Biochemist: The target is a chalcone isomerase domain-containing protein from Alteromonadaceae.

Its sequence is: MTSLKIILLSAVIFMSVGKSANASESQSFIDNYLQSPQVIGESRLKVLFWNVYDAKLYAPQGEFSSEGAYALSLTYLRDFEGESIASRSIDEMRDQGFSDEVKLAEWFELMKGMFPDVKEKQNITGVRSSDGTSHFYIDGEKLGSIEDKEFSAMFFGIWLNEETSQPKMRKQLLGMN

The starting design, a 75-residue minibinder, is: SSFLIRQIVEAIDRLDRRESEMDIETRREYRDIMFLLKASGESIEEVLKGLTEDEREELLAALERIEEEVDRQAA

A model of the two together, with the target as the first chain:
Amino acid sequence: MTSLKIILLSAVIFMSVGKSANASESQSFIDNYLQSPQVIGESRLKVLFWNVYDAKLYAPQGEFSSEGAYALSLTYLRDFEGESIASRSIDEMRDQGFSDEVKLAEWFELMKGMFPDVKEKQNITGVRSSDGTSHFYIDGEKLGSIEDKEFSAMFFGIWLNEETSQPKMRKQLLGMN
Amino acid sequence: SSFLIRQIVEAIDRLDRRESEMDIETRREYRDIMFLLKASGESIEEVLKGLTEDEREELLAALERIEEEVDRQAA
């Protein structure tokens, strides 16, 4: 005999519990290096019609110091080979005036071995800890560290030094506009 | 179109041979374009085939403008 199952189509009144739009996305690994990290700026790199990545700069308690701890978080909008990222980083360091080719070759090999190929929507975050060590993460998983203060100055200097090839991006990341 | 792709490839070939003639600002602009064309590991032709016709036209226009600037610098 036929069982009648009544599917009650309830008009569910969604009480939208509004989540604060400014609730910070947890990048829990950043908390290991920065006290109360806050985003102080963000920018998009664009070349012609290409959207390349979105960048966010984190600073402890929202206070940036070039000699202190901070984190630069890049969400890629296109695919990149890790070796191309490493090679471009070396080119940018030369453009900042770094001329020790032995050191540049060593840094290239470190970055080439550390940076994977990235896909659109993947994130690479670089953290400068207070001791000047660079720590790299992809999608929240640690890639490695480079214990070299000169490396951290030149690498993060690509975005943050006055000599950057992207002065508008630098101002936006530092919250200067 | 295969015509635009061919024109872009030919412009890149000419500019690659003239990179030493570029001032710093022109070289950085060219290097940024070449980085985007090469960074995925696909061939330049594969990347160009993935562009729309409007994007191919914009890219060609940018390369031709760079070539005109290099010509001006050499004069």
């Amino acid at each position: 005999m036929t069982s009648l199952k009544i599917i009650l189509l309830s008009a569910v009144i969604f009480m939208s519990v509004g989540k604060s739009a400014n609730a910070s996305e947890s990048q829990s690994f950043i908390d290991n290096y920065l006290q109360s990290p806050q985003v102080i700026g963000e920018s998009r790199l664009k070349v012609l019609f290409w959207n390349v990545y979105d960048a966010k700069l984190y600073a402890p308690q929202g206070e940036f110091s070039s000699e202190g701890a901070y984190a630069l978080s890049l969400t890629y909008l296109r695919d990149f080979e890790g070796e191309s990222i490493a090679s471009r980083s070396i080119d940018e360091m030369r453009d900042q005036g770094f001329s020790d080719e032995v050191k540049l070759a060593e840094w290239f090999e470190l970055m080439k071995g550390m940076f994977p190929d990235v896909k659109e929507k993947q994130n690479i975050t670089g953290v400068r800890s207070s001791d000047g060590t660079s720590h790299f993460y992809i999608d929240g998983e640690k890639l490695g560290s480079i214990e070299d203060k000169e490396f951290s100055a030149m690498f993060f200097g690509i975005w943050l030094n006055e000599e950057t090839s992207q002065p508008k991006m630098r101002k936006q990341l530092l919250g200067m506009n | 179109s295969s015509f635009l792709i061919r024109q872009i490839v030919e412009a890149i070939d000419r500019l690659d041979r003239r990179e030493s003639e570029m001032d710093i600002e022109t070289r950085r602009e060219y290097r940024d374009i070449m980085f985007l064309l090469k960074a995925s590991g696909e061939s330049i032709e594969e990347v160009l085939k993935g562009l729309t016709e409007d994007e191919r036209e914009e890219l060609l226009a940018a390369l031709e403008r760079i070539e005109e600037e290099v010509d001006r610098q050499a004069a």

What is the site like?

Structural biologist: The structures are predicted, and every effect described is a computed assessment of the interface, not a measurement. The target offers a hydrophobic stretch, Val47, Leu48, Phe49, Trp50 and Val52, beside a loop running from Arg78 to Glu81. A helix adds Ser84, Arg88 and the acidic Asp91, Glu92 and Asp95, with a loop around Ser165 nearby. The binder lays helix 2 across this site, while helix 4 meets the hydrophobic stretch.

Biochemist: Each design is compared with the best so far, the parent. What happens with F3R and R31L?

Structural biologist: The binder's Phe3, in helix 1, has no lasting target contact. Its Arg31, in helix 2, forms a salt bridge with target Asp95 but lies near the positive Arg88. The design ranks lower. Arg3 makes no consistent contact either, and Leu31 only grazes Arg88. The salt bridge is gone, but this pair cannot tell us which mutation is responsible.

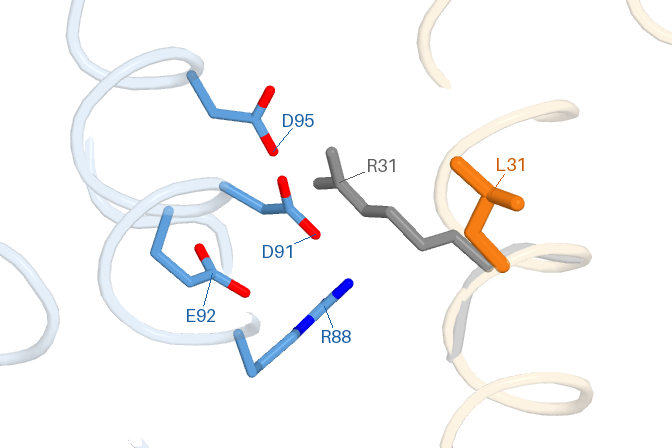
R31L, with the old side chain in gray, the new one in orange, and target Arg88, Asp91, Glu92 and Asp95 in blue. The close-ups each come from a single predicted structure, whose polar contacts are dashed; a bond that most other predictions lack is treated as absent in the text.

Biochemist: What about L36Y with E55T?

Structural biologist: Binder Leu36, in helix 2, nestles among target Val47, Trp50, Val52 and Phe80, and Glu55, in helix 4, rests on target Phe49. The pair is predicted to impair binding severely. Tyr36 trades Val47 and Phe80 for Arg78, Thr55 moves to Trp50, and several binder leucines lose contacts with Phe49 or Trp50. The ring may be too bulky here, though E55T could contribute.

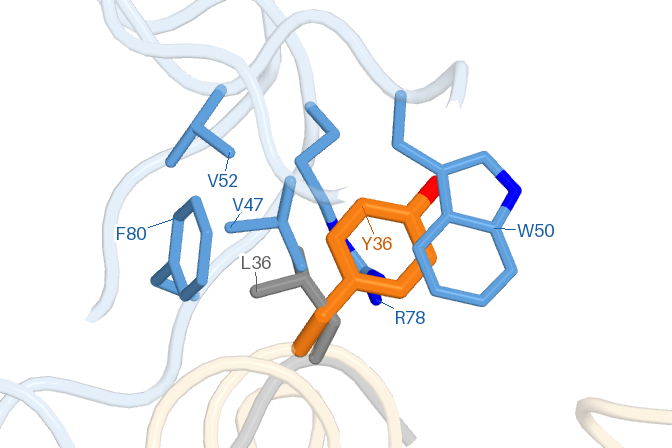
L36Y among target Val47, Trp50, Val52, Arg78 and Phe80.

Biochemist: And A39M?

Structural biologist: Ala39, at the end of binder helix 2, touches target Phe80 and forms a backbone hydrogen bond with Glu81. The mutation is expected to reduce affinity. Met39 keeps those contacts and reaches target Arg78, but binder Leu36 loses Phe80. A long side chain probably crowds this corner.

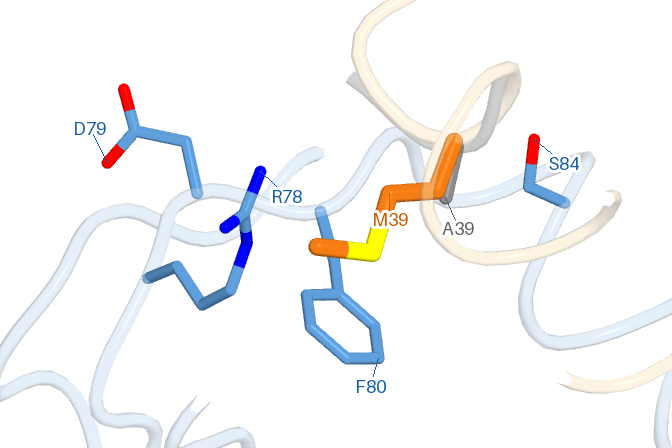
A39M beside target Arg78, Asp79, Phe80 and Ser84.

Biochemist: What does E58M do?

Structural biologist: Glu58, in binder helix 4, leans against target Phe49. The ranking is about the same. Methionine touches the same ring, so greater hydrophobicity seems to add little here.

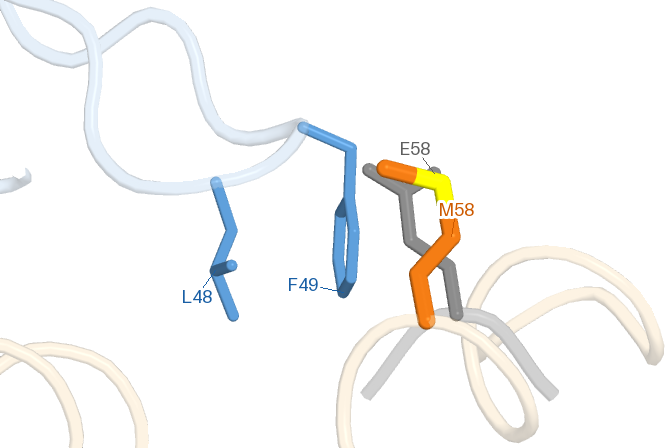
E58M near target Leu48 and Phe49.

Biochemist: How does L36E fare?

Structural biologist: It replaces the leucine lying among target Val47, Trp50, Val52 and Phe80. Predicted binding is essentially unchanged. Glu36 retains those neighbors and adds a salt bridge and a backbone hydrogen bond to target Arg78. That pairing may offset the cost of placing a charge in hydrophobic surroundings.

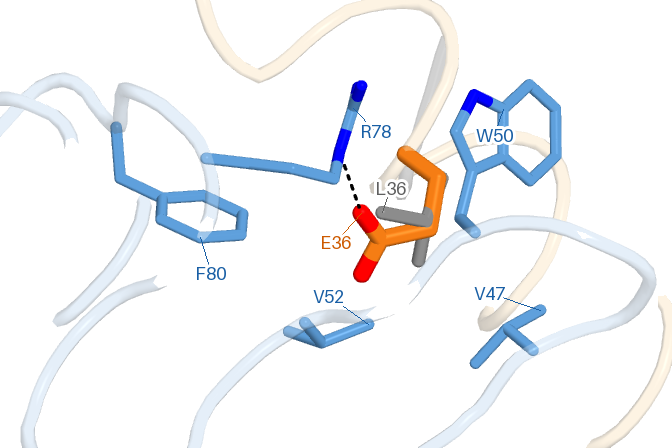
L36E with target Val47, Trp50, Val52, Arg78 and Phe80.

Biochemist: And R31Q together with E55R?

Structural biologist: Binder Arg31 sits by target Asp95 and Arg88, and Glu55 against target Phe49. This design ranks level with the parent. Gln31 only brushes Arg88 and Asp95, while Arg55 still meets Phe49. Losing an attraction and a repulsion together may balance out, and either glutamate or arginine can lay its carbon chain against a ring.

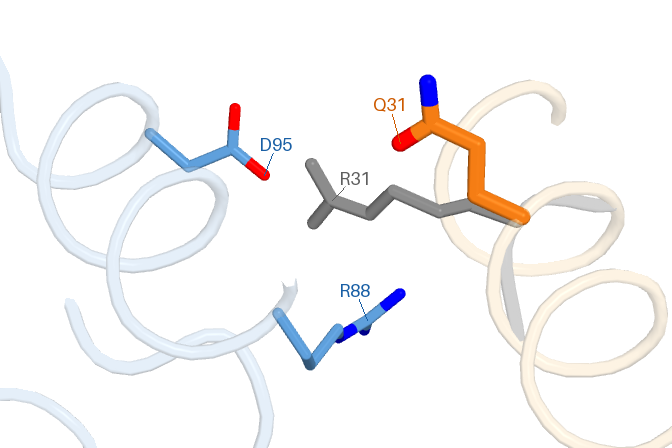
R31Q near target Arg88 and Asp95, with the old binder overlaid on the new pose.

Biochemist: What comes of L36W and S40K?

Structural biologist: Binder Leu36 occupies the patch around target Trp50 and Phe80, while Ser40, in the loop after helix 2, skims target Asp79, Phe80 and Glu81. The design ranks far lower. Trp36 keeps leucine's partners and Lys40 reaches Asp79, but the binder shifts, and its Ala39 loses both Phe80 and the backbone bond to Glu81. I suspect aromatic bulk again, although the lysine's part isn't isolated.

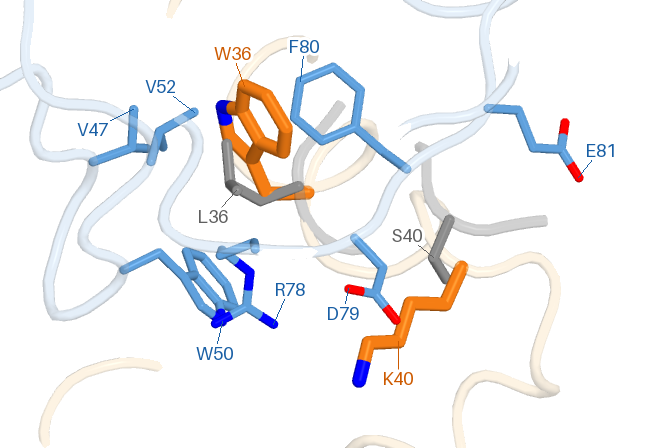
L36W and S40K with target Val47, Trp50, Val52 and Arg78 through Glu81.

Biochemist: What about D32Y with F35I?

Structural biologist: Both lie in binder helix 2. Asp32 touches target Val47 and forms a salt bridge with Arg88, close to the negative Glu92. Phe35 lies against target Phe80, Ser84 and Arg88. Together the mutations are predicted to impair binding. Tyr32 hydrogen-bonds to Glu92 and Ser165 but gives up the salt bridge, and Ile35 retains only Arg88. Either the lost charge pair or the reduced packing could explain it.

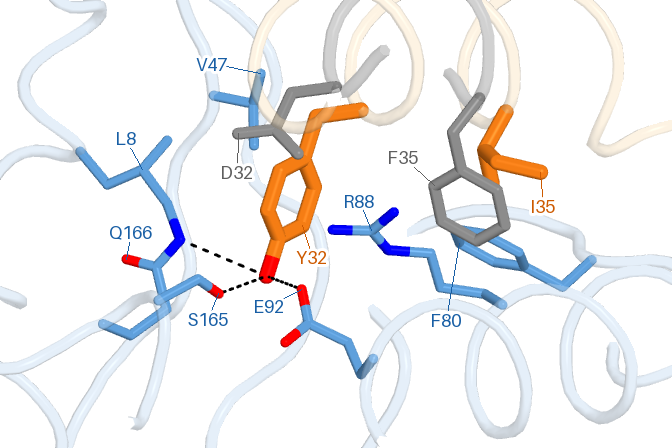
D32Y and F35I with target residues including Val47, Phe80, Arg88, Glu92 and Ser165.

Biochemist: And L59F?

Structural biologist: Leu59, in binder helix 4, sits against target Phe49 and Trp50. This one ranks lower. Phe59 also reaches target Leu48, while binder Arg28 loses its contact with Ser165 across the site. The larger ring may disturb the fit elsewhere.

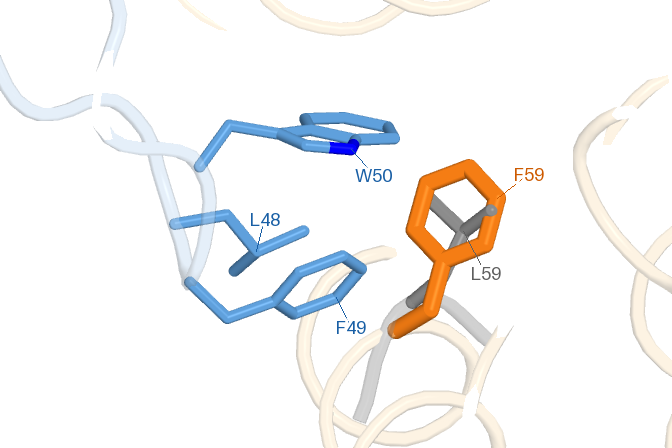
L59F against target Leu48, Phe49 and Trp50.

Biochemist: What does V9E do?

Structural biologist: Val9, in binder helix 1, has no persistent contact with the target. The mutation is expected to enhance affinity, and this design becomes the parent. Glu9 has no regular target partner either, so the contacts don't explain the gain.

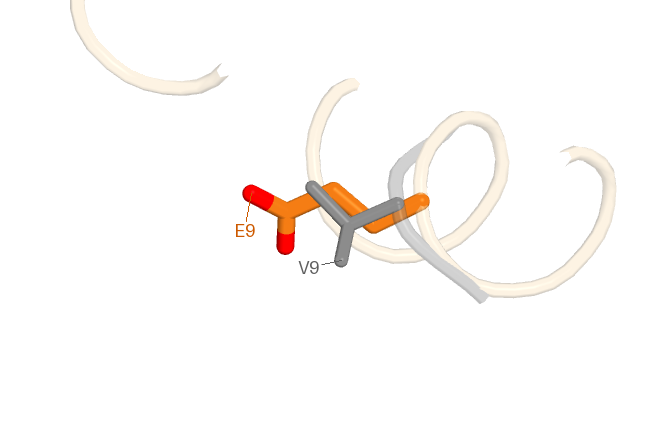
V9E, with no target residue close enough to be drawn.

Biochemist: On that parent, how do L36V and L59A fare?

Structural biologist: Binder Leu36 now touches target Arg78 as well as its hydrophobic partners, and Leu59 still meets Phe49 and Trp50. Expected affinity hardly moves, so neither mutation is kept. Val36 holds Val47, Trp50 and Arg78, while Ala59 only grazes Leu48 and Phe49. Binder Arg28, Arg31 and Ser40 gain contacts with target Glu163, Asp91 and Asp79, respectively, perhaps compensating for the lost packing.

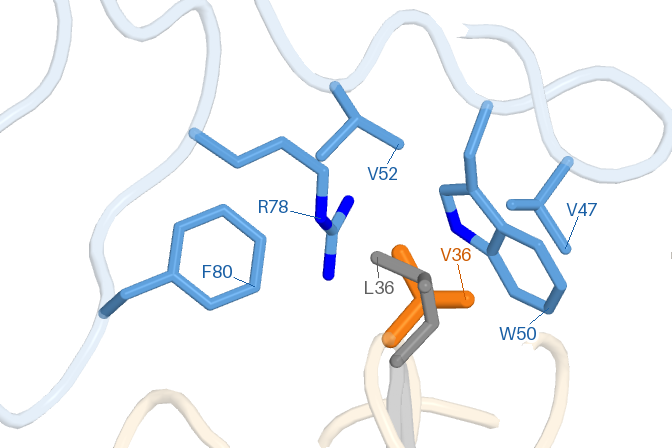
L36V among target Val47, Trp50, Val52, Arg78 and Phe80.

Biochemist: And E55Q?

Structural biologist: Binder Glu55 rests on target Phe49. The design ranks about even with the parent. Gln55 preserves the contact, suggesting that the negative charge is dispensable.

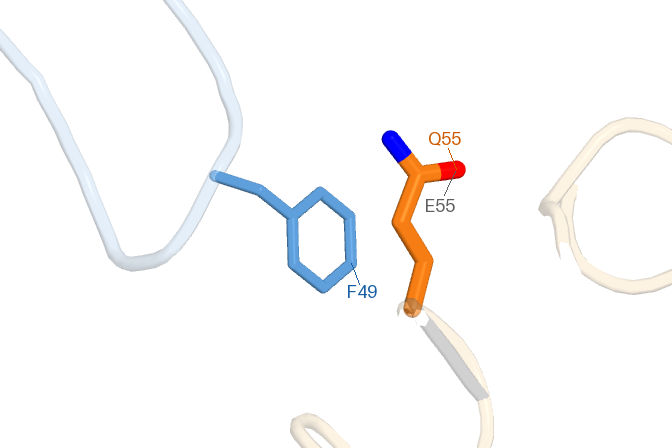
E55Q beside target Phe49, with the old binder overlaid on the new pose.

Biochemist: What about R27N?

Structural biologist: Arg27, in binder helix 2, has only glancing contact with target Asp95. No appreciable change in binding is predicted. Asn27 makes no lasting contact, but there was probably little to lose.

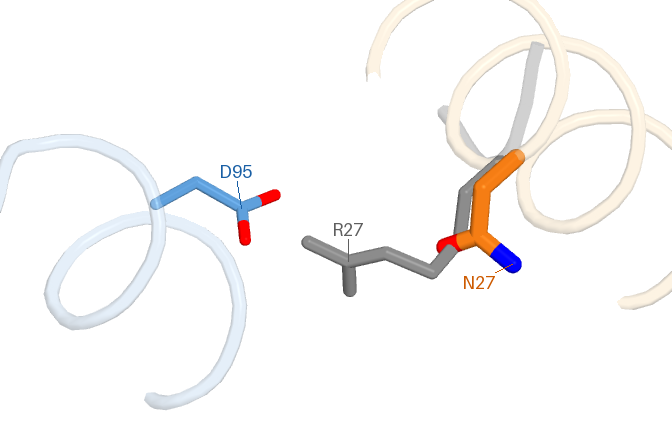
R27N near target Asp95.

Biochemist: What does L59F do with Glu9 in place?

Structural biologist: Binder Leu59 again starts against target Phe49 and Trp50. The mutation is expected to reduce affinity sharply. Phe59 adds Leu48 as before, but the binder changes position and its Asp32 loses target Val47. Both backgrounds suggest that phenylalanine is too large for this spot.

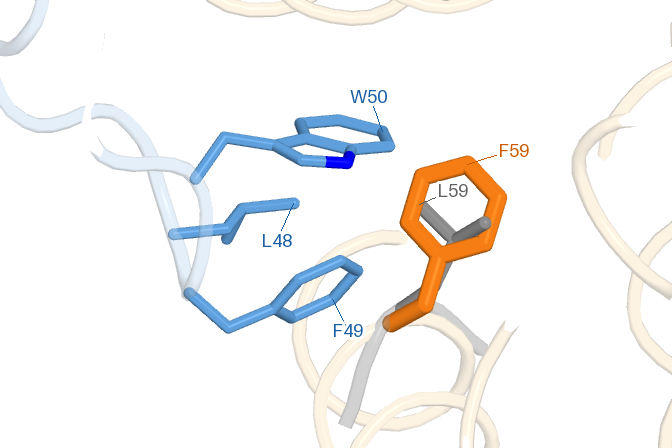
L59F beside target Leu48, Phe49 and Trp50.

Biochemist: And R27Y with S40N?

Structural biologist: Binder Arg27 skims target Asp95, and Ser40 skims the target loop around Phe80. The ranking stays much the same. Tyr27 finds no consistent partner, Asn40 settles against target Asp79, and binder Arg28 loses Ser165. These look like peripheral changes with little net effect.

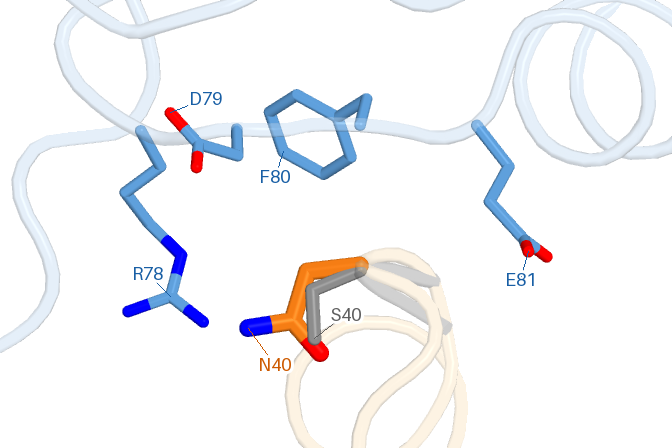
S40N by target Arg78, Asp79, Phe80 and Glu81.

Biochemist: What happens with L36V and A39G?

Structural biologist: Binder Leu36 contacts target Val47, Trp50, Val52, Arg78 and Phe80, while Ala39 touches Phe80 and bonds to the Glu81 backbone. The pair is predicted to improve binding, and both join V9E in the parent. Val36 releases Val52 and Phe80. Gly39 also gives up Phe80, but keeps the Glu81 bond and adds a backbone hydrogen bond to target Ser84. Binder Ile24, Arg28 and Ser40 gain contacts with target Asp95, Glu163 and Asp79, respectively. Smaller side chains may let helix 2 settle closer, although neither mutation appears alone, so the credit goes to the pair.

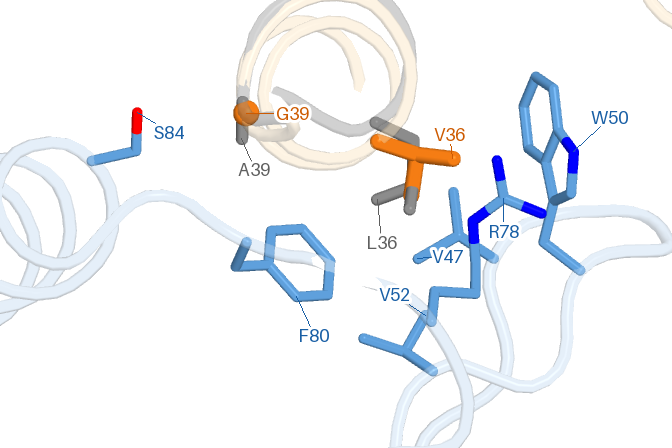
L36V and A39G with target Val47, Trp50, Val52, Arg78, Phe80 and Ser84.

Biochemist: How about L37F with E55Q?

Structural biologist: Leu37, in binder helix 2, touches target Trp50, and Glu55 touches target Phe49. The design ranks lower. Both replacements keep the same partners, so the contacts offer no explanation. Since E55Q alone is neutral on the previous parent, suspicion falls on the larger Phe37.

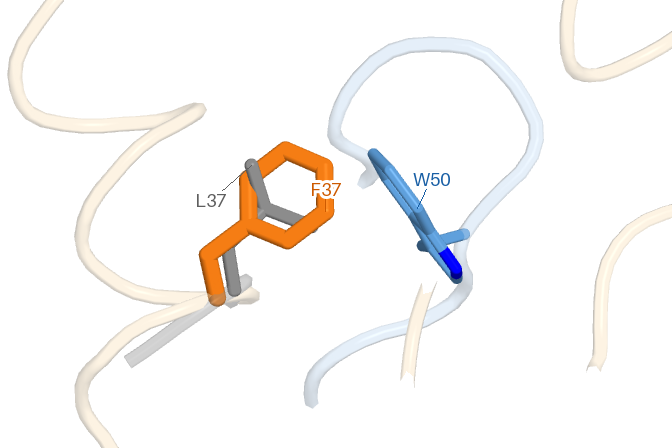
L37F against target Trp50.

Biochemist: And R31L by itself?

Structural biologist: In this parent, binder Arg31 forms salt bridges with target Asp91 and Asp95. Predicted affinity is about the same, and the parent stays. Leu31 merely brushes Arg88 and Asp91, so the bridges seem expendable, perhaps because neighboring arginines also serve Asp95. That hints at F3R as the cause of the earlier decline, though the parents differ.

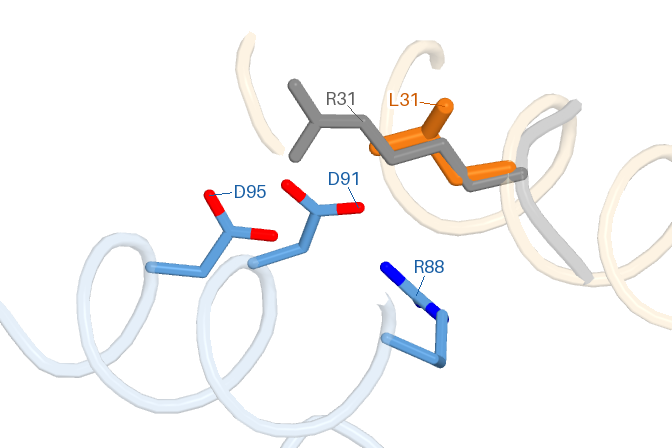
R31L near target Arg88, Asp91 and Asp95.

Biochemist: Which design is best overall?

Structural biologist: The one carrying V9E, L36V and A39G. It ranks far higher than the start, and its interface is predicted with confidence.

Its sequence is: SSFLIRQIEEAIDRLDRRESEMDIETRREYRDIMFVLKGSGESIEEVLKGLTEDEREELLAALERIEEEVDRQAA

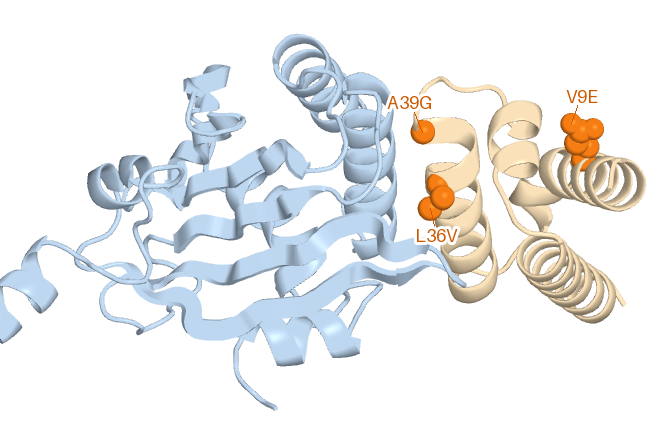
The whole final complex, with the target in pale blue, the binder in pale orange, and the changes V9E, L36V and A39G as orange spheres.

Biochemist: So what does this target want from a binder?

Structural biologist: The predictions favor a closely seated helix 2 with modest side chains at binder positions 36 and 39. Valine and glycine together do best, with Val36 on target Val47, Trp50 and Arg78, and the Gly39 backbone bonded to Glu81 and Ser84. They also favor keeping the acidic Asp32 opposite target Arg88 and the aromatic Phe35 against Phe80, though those are only changed together. Binder Ile33, Leu37, Leu51, Leu59 and Ala62 give the target's Leu48, Phe49 and Trp50 an aliphatic cover.

Binder arginines face the acidic patch around target Asp95. Arg28 is never varied, while positions 27 and 31 tolerate substitution, as do 55 and 58, where fairly long side chains rest on Phe49. Glutamate is favored at position 9 for reasons the contacts don't reveal.

What the predictions mainly disfavor is added bulk: methionine at 39, phenylalanine at 59 and, judging from paired mutations, aromatic rings at 36 and 37. On this target, a side chain can reach more residues and still leave the design ranking lower.